Side-chain replacements in a minibinder against 5'-deoxynucleotidase

This site on 5'-deoxynucleotidase poses a problem of mixed chemistry. Its helices and loops display many arginines, interspersed with acidic and aromatic side chains, and a binder must accommodate them all while making up for the water it displaces from polar groups.

The target sequence is: MTLPYSNGVNHTPSTDPATAANIDIDDVTHFLLELDALKRVNRRSYVTKTNRLENSAEHSWHLAMACWSIAEQFEIDVNHEKLLKMALIHDLGEVDAGDTFLFANSRADAHAGEREGIARLQAERGNGIKNLSEIWEAQETGRSKEAELLRVVDRILPFLLNLNTGGKTWSDHEVTRSQVTGVLRFIKDSFPSIHQWLLKQVEYATEQGWLIDR

The starting design, a helical minibinder of 92 residues, is: GDEYREKEQEFYDTLREYAKKYGDDELVAALDAVANNPNATQADWKAFFDSAFDFFEAYEKEPDIDAFMDYIFEDGPGFLTEESILWAFAGN

This is the structural model for those sequences.
């Protein structure tokens, strides 16, 4: 066995990716901490088998995994890289808009706040994701197969969490059966089997008294 | 662009026209209490959503209402998600 020995290792600028690209590491870490703020945005569904609310970073991870799994199992023809990037960034505007969402008196103002948050992050020092705003707009307003699948799964996940945490969110907020079927309605055209399954679960949740039968 | 403001206004205008067509004066009043009203309260929004969803349930089999519901829940303003509904009903 040859024992290691200490040689001075000369590190030239051409072997360090950050030096070769003239990148300031302080900027890099600054942007990474901007992303961390999404972990402090609470959603209104509970994490199963816990008493805590899901945060928006966890939701984004769960959405990415769910989209990937469904795309593979259903053999849906999507660009997986595009789909996963959309899922991970779709709620990044909540870093800023989430802080002000409760003060918005118009739903259009809330969406404008999310777009402004994305624009701020796009321009933020240290941001390596140069097409962040483009990806966000593609998922928010686009009609691609990736965007449509994302919307379906994004609508299903909070329902699944509410269903599997004893309907607590629905009961606490006096949600009605018709409100839930209304927001799930668009799924029937693209995913009729999933939609029928969802309607059966809504019936069960209503029978449990978790949804107001209205 | 301000695409969501335009989608929201189009939704209010179209819903108002359908509410008038089917004689739902309560929905018209509840809508007018929230649309473009920076002083609308959580109670005003709850009353609006309650009235709007009651209207949809009452008339969902009418072809024009069925088509309108398909449009608004697929392409309409983003506040018709479960998260947005929960926001409207949270905290009184």

All structures and binding outcomes described here are computed predictions, not measurements. Each step alters the reference, meaning the best design so far, and is compared with it.

The first step changes binder glutamate 3 to aspartate, at a helix 1 position with no stable target contact. The predicted hold on the target is neither tighter nor looser, and the starting design remains the reference. Asp3 also makes no stable contact, which probably explains the tolerance, although binder Glu8 loses its hydrogen bond to target Ser106.

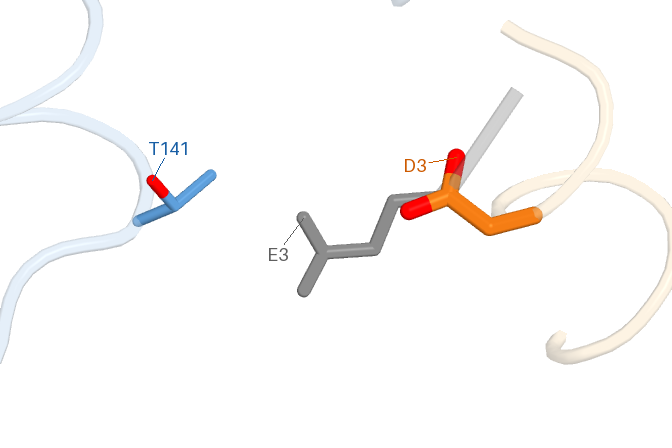
Binder glutamate 3 (gray) to aspartate (orange), with target Thr141 (blue). In every panel, a dashed line is a polar contact in that particular model; only those that persist from model to model count as bonds in the text.

The next replacement is tryptophan 87 to lysine in binder helix 5, where the tryptophan has no consistent target partner. The modelled interaction loses a great deal of strength against the reference, and tryptophan stays. The variant cannot be placed reliably on the target. The ring may support the helix or its docking in a way that a flexible, charged chain cannot, but the contacts do not establish this.

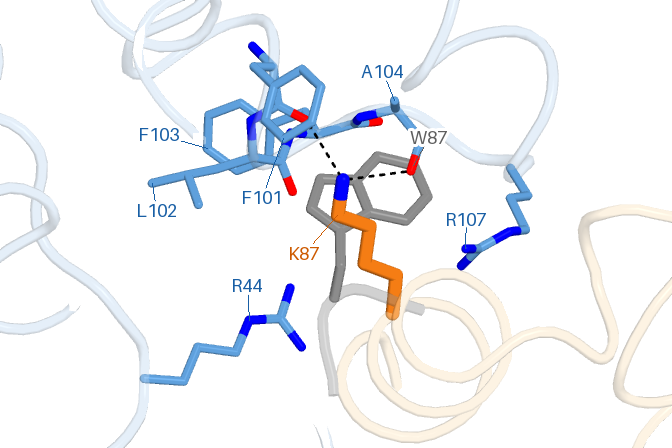
Binder tryptophan 87 to lysine, with target Arg44, Phe101, Phe103 and Arg107.

Binder alanine 40, a loop residue that does not engage the target, is changed to glycine. Predicted affinity rises, and this variant becomes the reference. Gly40 makes no contact either, but the binder shifts on the target. Its Phe89 now rests against target His173 and forms a backbone hydrogen bond with it, while its Glu83 approaches the like-charged target Asp154 and its Glu8 loses the bond to target Ser106. The benefit appears indirect, perhaps arising from the greater backbone freedom of glycine.

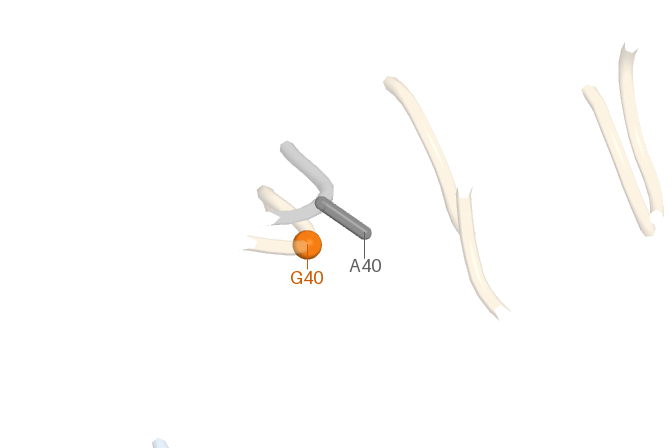
Binder alanine 40 to glycine, with no target residue near enough to draw.

In binder helix 4, aspartate 75 forms a salt bridge with target Arg143, and this step changes it to alanine. Predicted recognition of the target is poorer, so aspartate is retained. Ala75 has no lasting contact. Binder Glu83 also moves away from target Asp154, but the missing charge pair probably outweighs any relief from that repulsion.

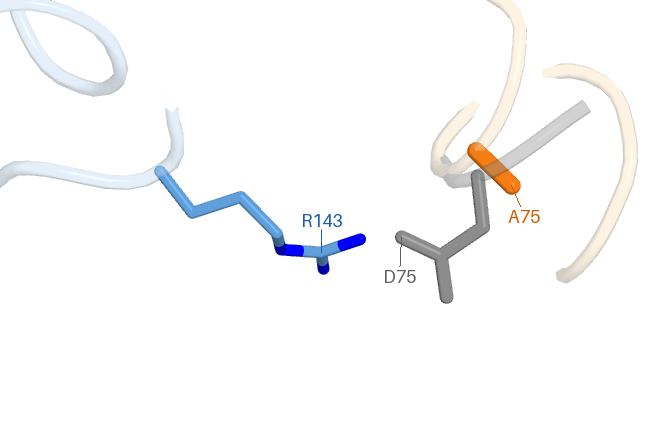
Binder aspartate 75 to alanine, with target Arg143.

Here glutamate 8 to aspartate is examined in binder helix 1. The glutamate lies against target Arg107 and hydrogen bonds to the backbone of that residue and of Ala108. Computed binding is diminished, and the reference stands. Asp8 only grazes target Ala108, suggesting that a chain shorter by one methylene cannot reach the loop backbone. Binder Glu74 gains a salt bridge with target Arg143, but the hydrogen bonds from binder Asp50 and Phe89 to target Gln179 and His173, respectively, disappear.

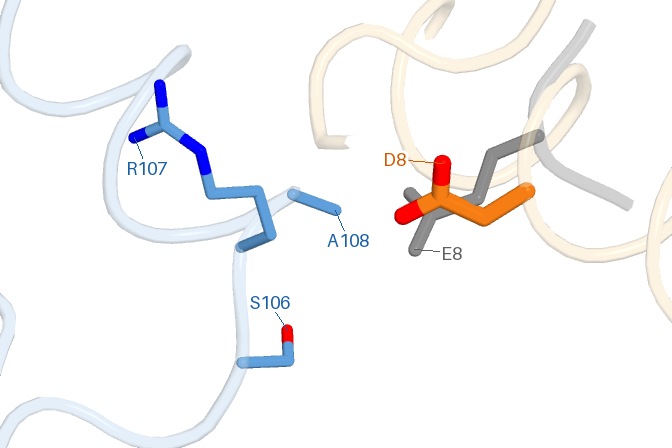
Binder glutamate 8 to aspartate, with target Ser106, Arg107 and Ala108.

The following step takes glutamate 74 to lysine in binder helix 4. The glutamate leans on target Phe186, close to the negative charge of target Asp189. The variant gains predicted affinity and becomes the reference. Lys74 keeps the contact with Phe186 and forms a salt bridge with Asp189, although binder Phe89 loses its backbone bond to target His173. Lysine probably suits the position because its hydrocarbon stem still covers the ring while its amine turns repulsion into attraction.

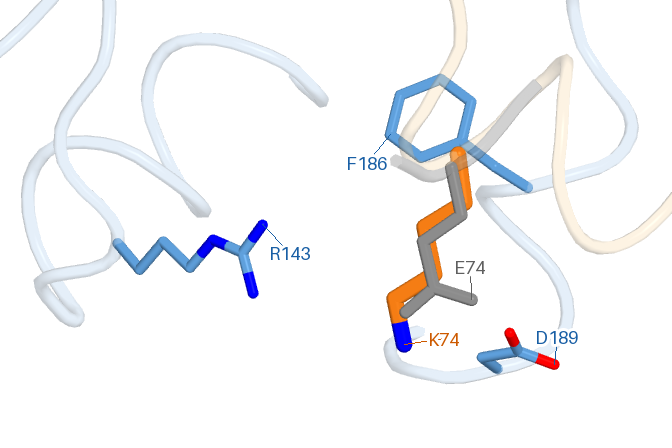
Binder glutamate 74 to lysine, with target Arg143, Phe186 and Asp189.

Phenylalanine 89, in binder helix 5, touches target His173, Val175 and Gln179 and is changed to asparagine. The predicted hold is tighter, and the replacement is carried forward. Asn89 stays against His173 and hydrogen bonds to its backbone. A well-placed amide thus seems more useful here than a broad nonpolar contact, even though binder Trp45, Asp50 and Trp87 lose their respective contacts with target Arg107, Gln179 and Arg44.

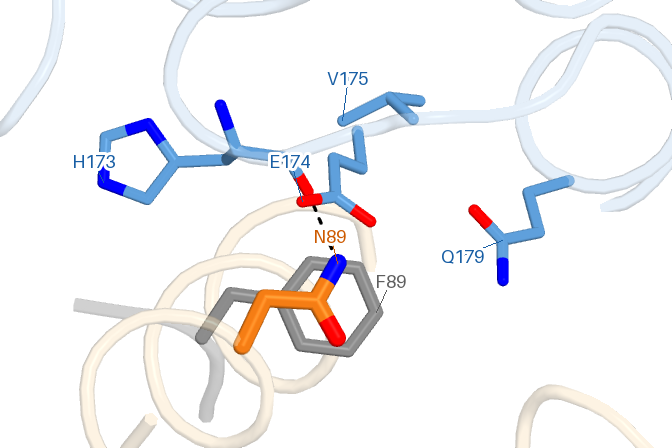
Binder phenylalanine 89 to asparagine, with target His173, Glu174, Val175 and Gln179.

Aspartate 50 to glutamate lengthens a side chain in binder helix 3 that only brushes target Gln179 and Arg214. The modelled interaction keeps about the strength of the reference, which is unchanged. Glu50 comes near the like-charged target Glu174, while binder Lys46 forms a salt bridge with that same residue and binder Trp45 regains target Arg107. These effects may roughly cancel.

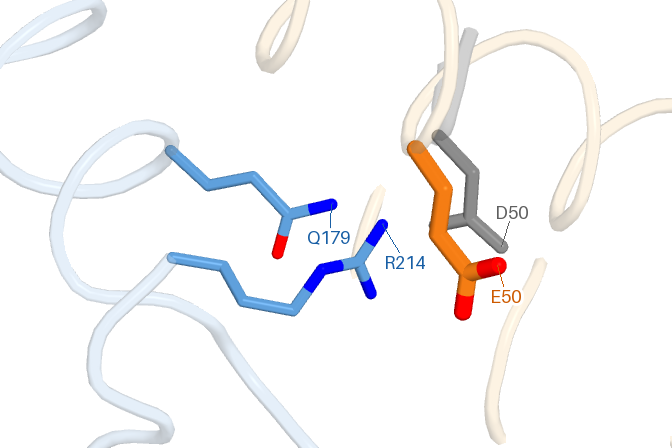
Binder aspartate 50 to glutamate, with target Gln179 and Arg214.

In binder helix 5, isoleucine 85 sits against target Gln179 and is changed to tyrosine. Predicted affinity falls sharply relative to the reference, and isoleucine stays. Tyr85 contacts target Val175 as well as Gln179, but binder Glu82 loses its hydrogen bond to target Trp170. The larger ring may keep the helix from seating properly, despite the added contact.

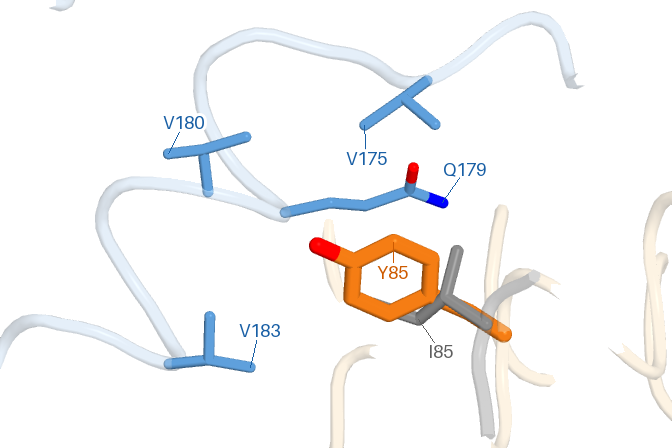
Binder isoleucine 85 to tyrosine, with target Val175, Gln179, Val180 and Val183.

Binder glutamate 3 to aspartate now recurs on the current reference, where the glutamate still lacks a regular target partner. Predicted recognition is intact but no better, and the replacement is not adopted. Asp3 picks up no contact, consistent with a position where the length of the acid matters little.

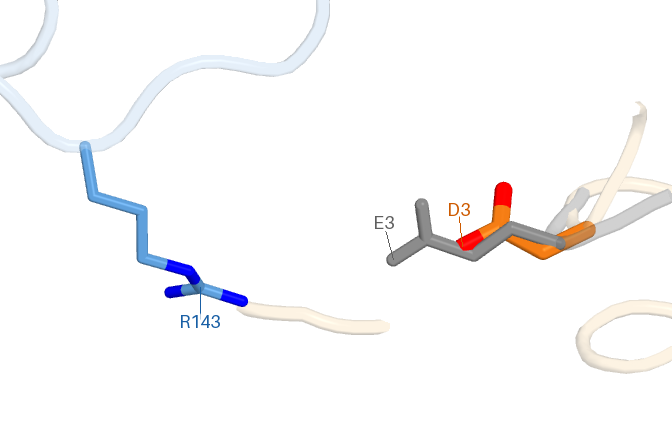
Binder glutamate 3 to aspartate, with target Arg143.

This step examines leucine 86 to tyrosine in binder helix 5, where the leucine nestles among target Arg44, Thr169 and His173. Computed binding is greatly diminished, so leucine is kept. Tyr86 retains Arg44 and Thr169, trades His173 for target Val175 and hydrogen bonds to target Asn162. The binder shifts, however, losing the bonds from its Glu82 to target Asn162 and Trp170 and the salt bridge from its Arg5 to target Asp109. The space probably fits leucine and admits tyrosine only by displacing the binder.

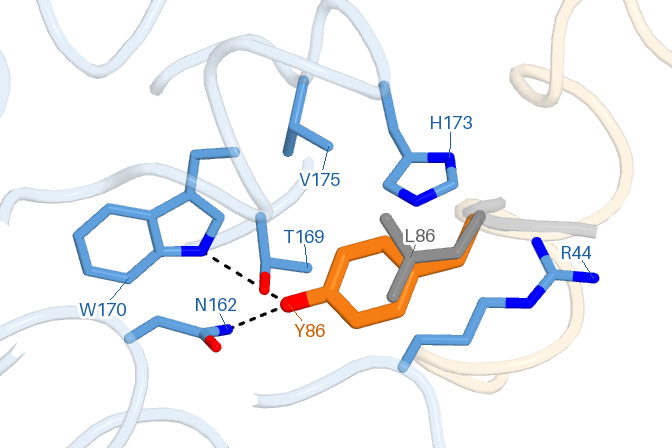
Binder leucine 86 to tyrosine, with target Arg44, Asn162, Thr169, Trp170, His173 and Val175.

Binder proline 77, in the loop between helices 4 and 5, has no persistent target contact and is changed to histidine. The variant loses much of its predicted affinity and is set aside. His77 likewise finds no partner, yet binder Glu82 again loses its bond to target Trp170. Direct contacts do not explain the result, but proline restricts the backbone and may help the loop position helix 5.

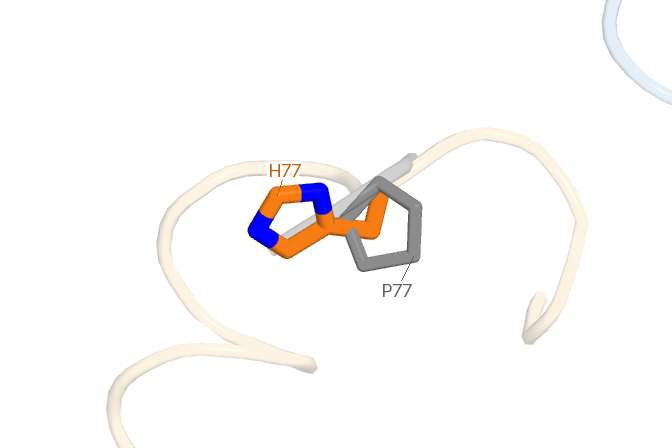
Binder proline 77 to histidine, with no target residue near enough to draw.

Two replacements come together in binder helix 3: phenylalanine 49 to isoleucine and glutamate 57 to aspartate. The phenylalanine has only marginal contact with target Gln179, while the glutamate forms a salt bridge with target Arg177 and touches target Ser178. The predicted hold is tighter, and both enter the reference. Ile49 and Asp57 keep the contacts of their predecessors. Elsewhere, binder Tyr4 meets target Asp109, binder Asp50 hydrogen bonds to target Gln179, and binder Leu86 gains a backbone hydrogen bond with target Arg44. Binder Arg5 releases target Ala108 and Asp109, and binder Phe73 leaves target Val183. A small adjustment across the interface may be responsible, and neither replacement can be credited alone.

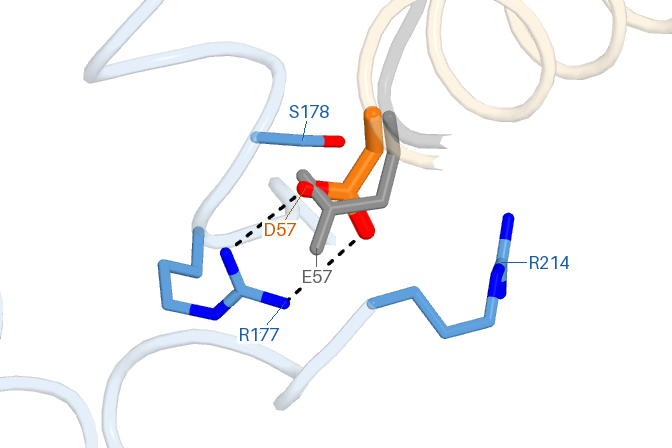
Binder glutamate 57 to aspartate, with target Arg177, Ser178 and Arg214.

Glycine 78 to leucine adds a side chain to a binder loop position that skims target Phe101, Ala108 and Ala110. The modelled interaction loses strength against the reference, and glycine remains. Leu78 lies against target Phe101 and His111, while binder Tyr4 loses target Asp109. The loop may need the small size or conformational freedom of glycine more than it needs extra nonpolar contact.

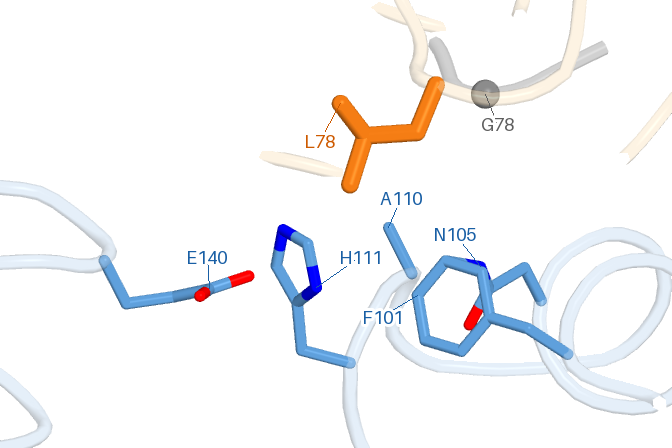
Binder glycine 78 to leucine, with target Phe101, Asn105, Ala110, His111 and Glu140.

Binder asparagine 89, which touches target His173 from helix 5 and hydrogen bonds to its backbone, is changed to glutamine. Predicted affinity falls, and asparagine is retained. Gln89 still touches His173 but lacks the hydrogen bond. Since both phenylalanine and glutamine fare worse than asparagine, the position appears to reward an amide held at a particular distance.

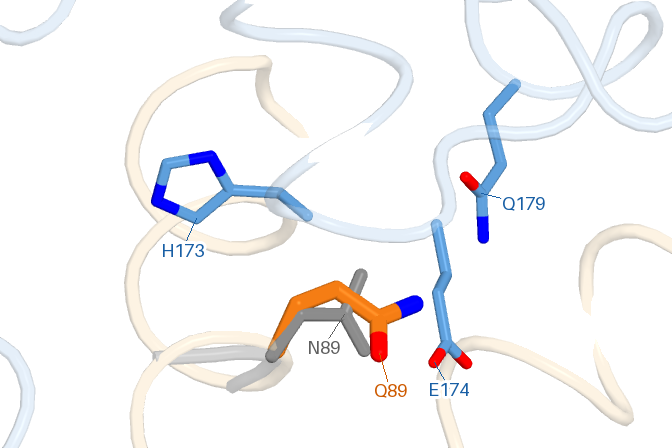
Binder asparagine 89 to glutamine, with target His173, Glu174 and Gln179.

In binder helix 1, tyrosine 4 rests on target Asp109 and is changed to arginine. Predicted recognition is essentially intact, and the reference stays as it is. Arg4 makes only glancing contact with target Ala108, Asp109, His111 and Ala112, and binder Trp87 loses target Phe103. No salt bridge forms with Asp109, which may be why the added positive charge brings no benefit.

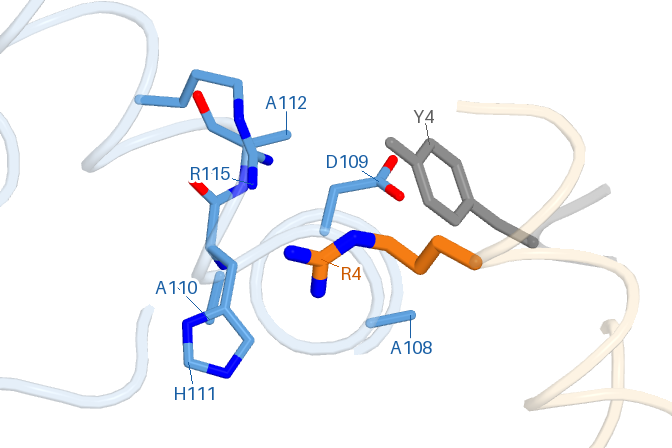
Binder tyrosine 4 to arginine, with target Ala108, Asp109, His111 and Ala112.

Here threonine 81 to aspartate is examined in the binder loop before helix 5, where the threonine scarcely reaches target Val183. Computed binding is largely unaffected, and the replacement is not kept. Asp81 forms a salt bridge with target Arg107. Binder Arg5 also pairs again with target Asp109, binder Tyr4 moves from that residue to target His111, and binder Phe53 meets target Ser178. The cost of stripping water from the charges may offset the new pairings, though the contacts alone do not settle this.

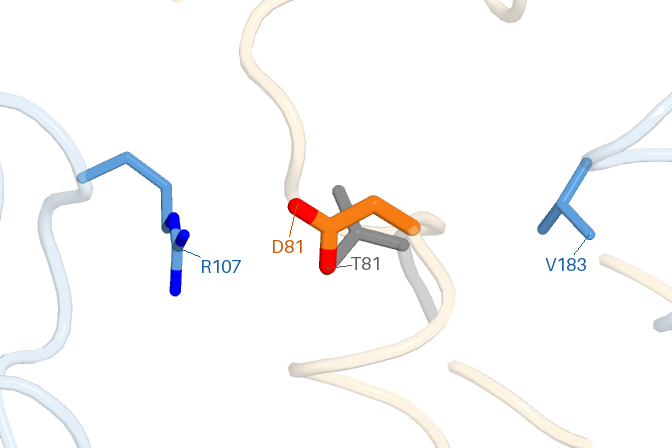
Binder threonine 81 to aspartate, with target Arg107 and Val183.

The best design overall carries alanine 40 to glycine, phenylalanine 49 to isoleucine, glutamate 57 to aspartate, glutamate 74 to lysine and phenylalanine 89 to asparagine. Its predicted binding is far better than that of the starting design, and its interface is modelled with confidence.

Its sequence is: GDEYREKEQEFYDTLREYAKKYGDDELVAALDAVANNPNGTQADWKAFIDSAFDFFDAYEKEPDIDAFMDYIFKDGPGFLTEESILWANAGN

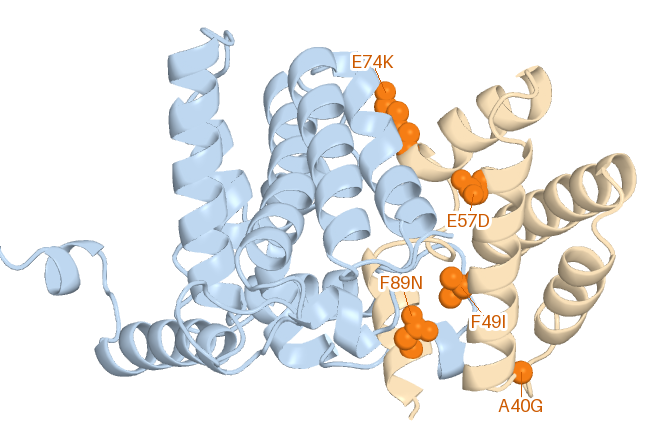
The whole final complex, with the target in pale blue, the binder in pale orange and side chains that differ from the start as orange spheres.

Against this target, the predictions favor charges matched to their local partners. Binder Asp54, Asp57, Asp66, Asp70 and Asp75 face a basic surface formed by target Arg214, Arg177, Arg185, Lys188 and Arg143, although only Asp75 is tested by removing its charge. Binder position 74 is better served by lysine, which lies on target Phe186 and pairs with target Asp189. Where the target offers its backbone, side-chain length appears decisive: glutamate is favored over aspartate at binder position 8, beside target Ala108, and asparagine over glutamine at position 89, beside target His173.

In binder helix 5, the predictions favor the aliphatic Ile85 against target Gln179 and Leu86 among target Arg44, Thr169 and His173. They also favor the aromatic Trp87, which meets target Phe101 and Phe103 in the best design. The binder loops do best with Gly40, Pro77 and Gly78 despite little direct contact, whereas positions 3, 4, 50 and 81 tolerate the replacements tried. The predictions argue against tyrosine at binder position 85 or 86, lysine at 87, alanine at 75 and bulkier residues at 77 or 78, even where a larger side chain adds contacts of its own.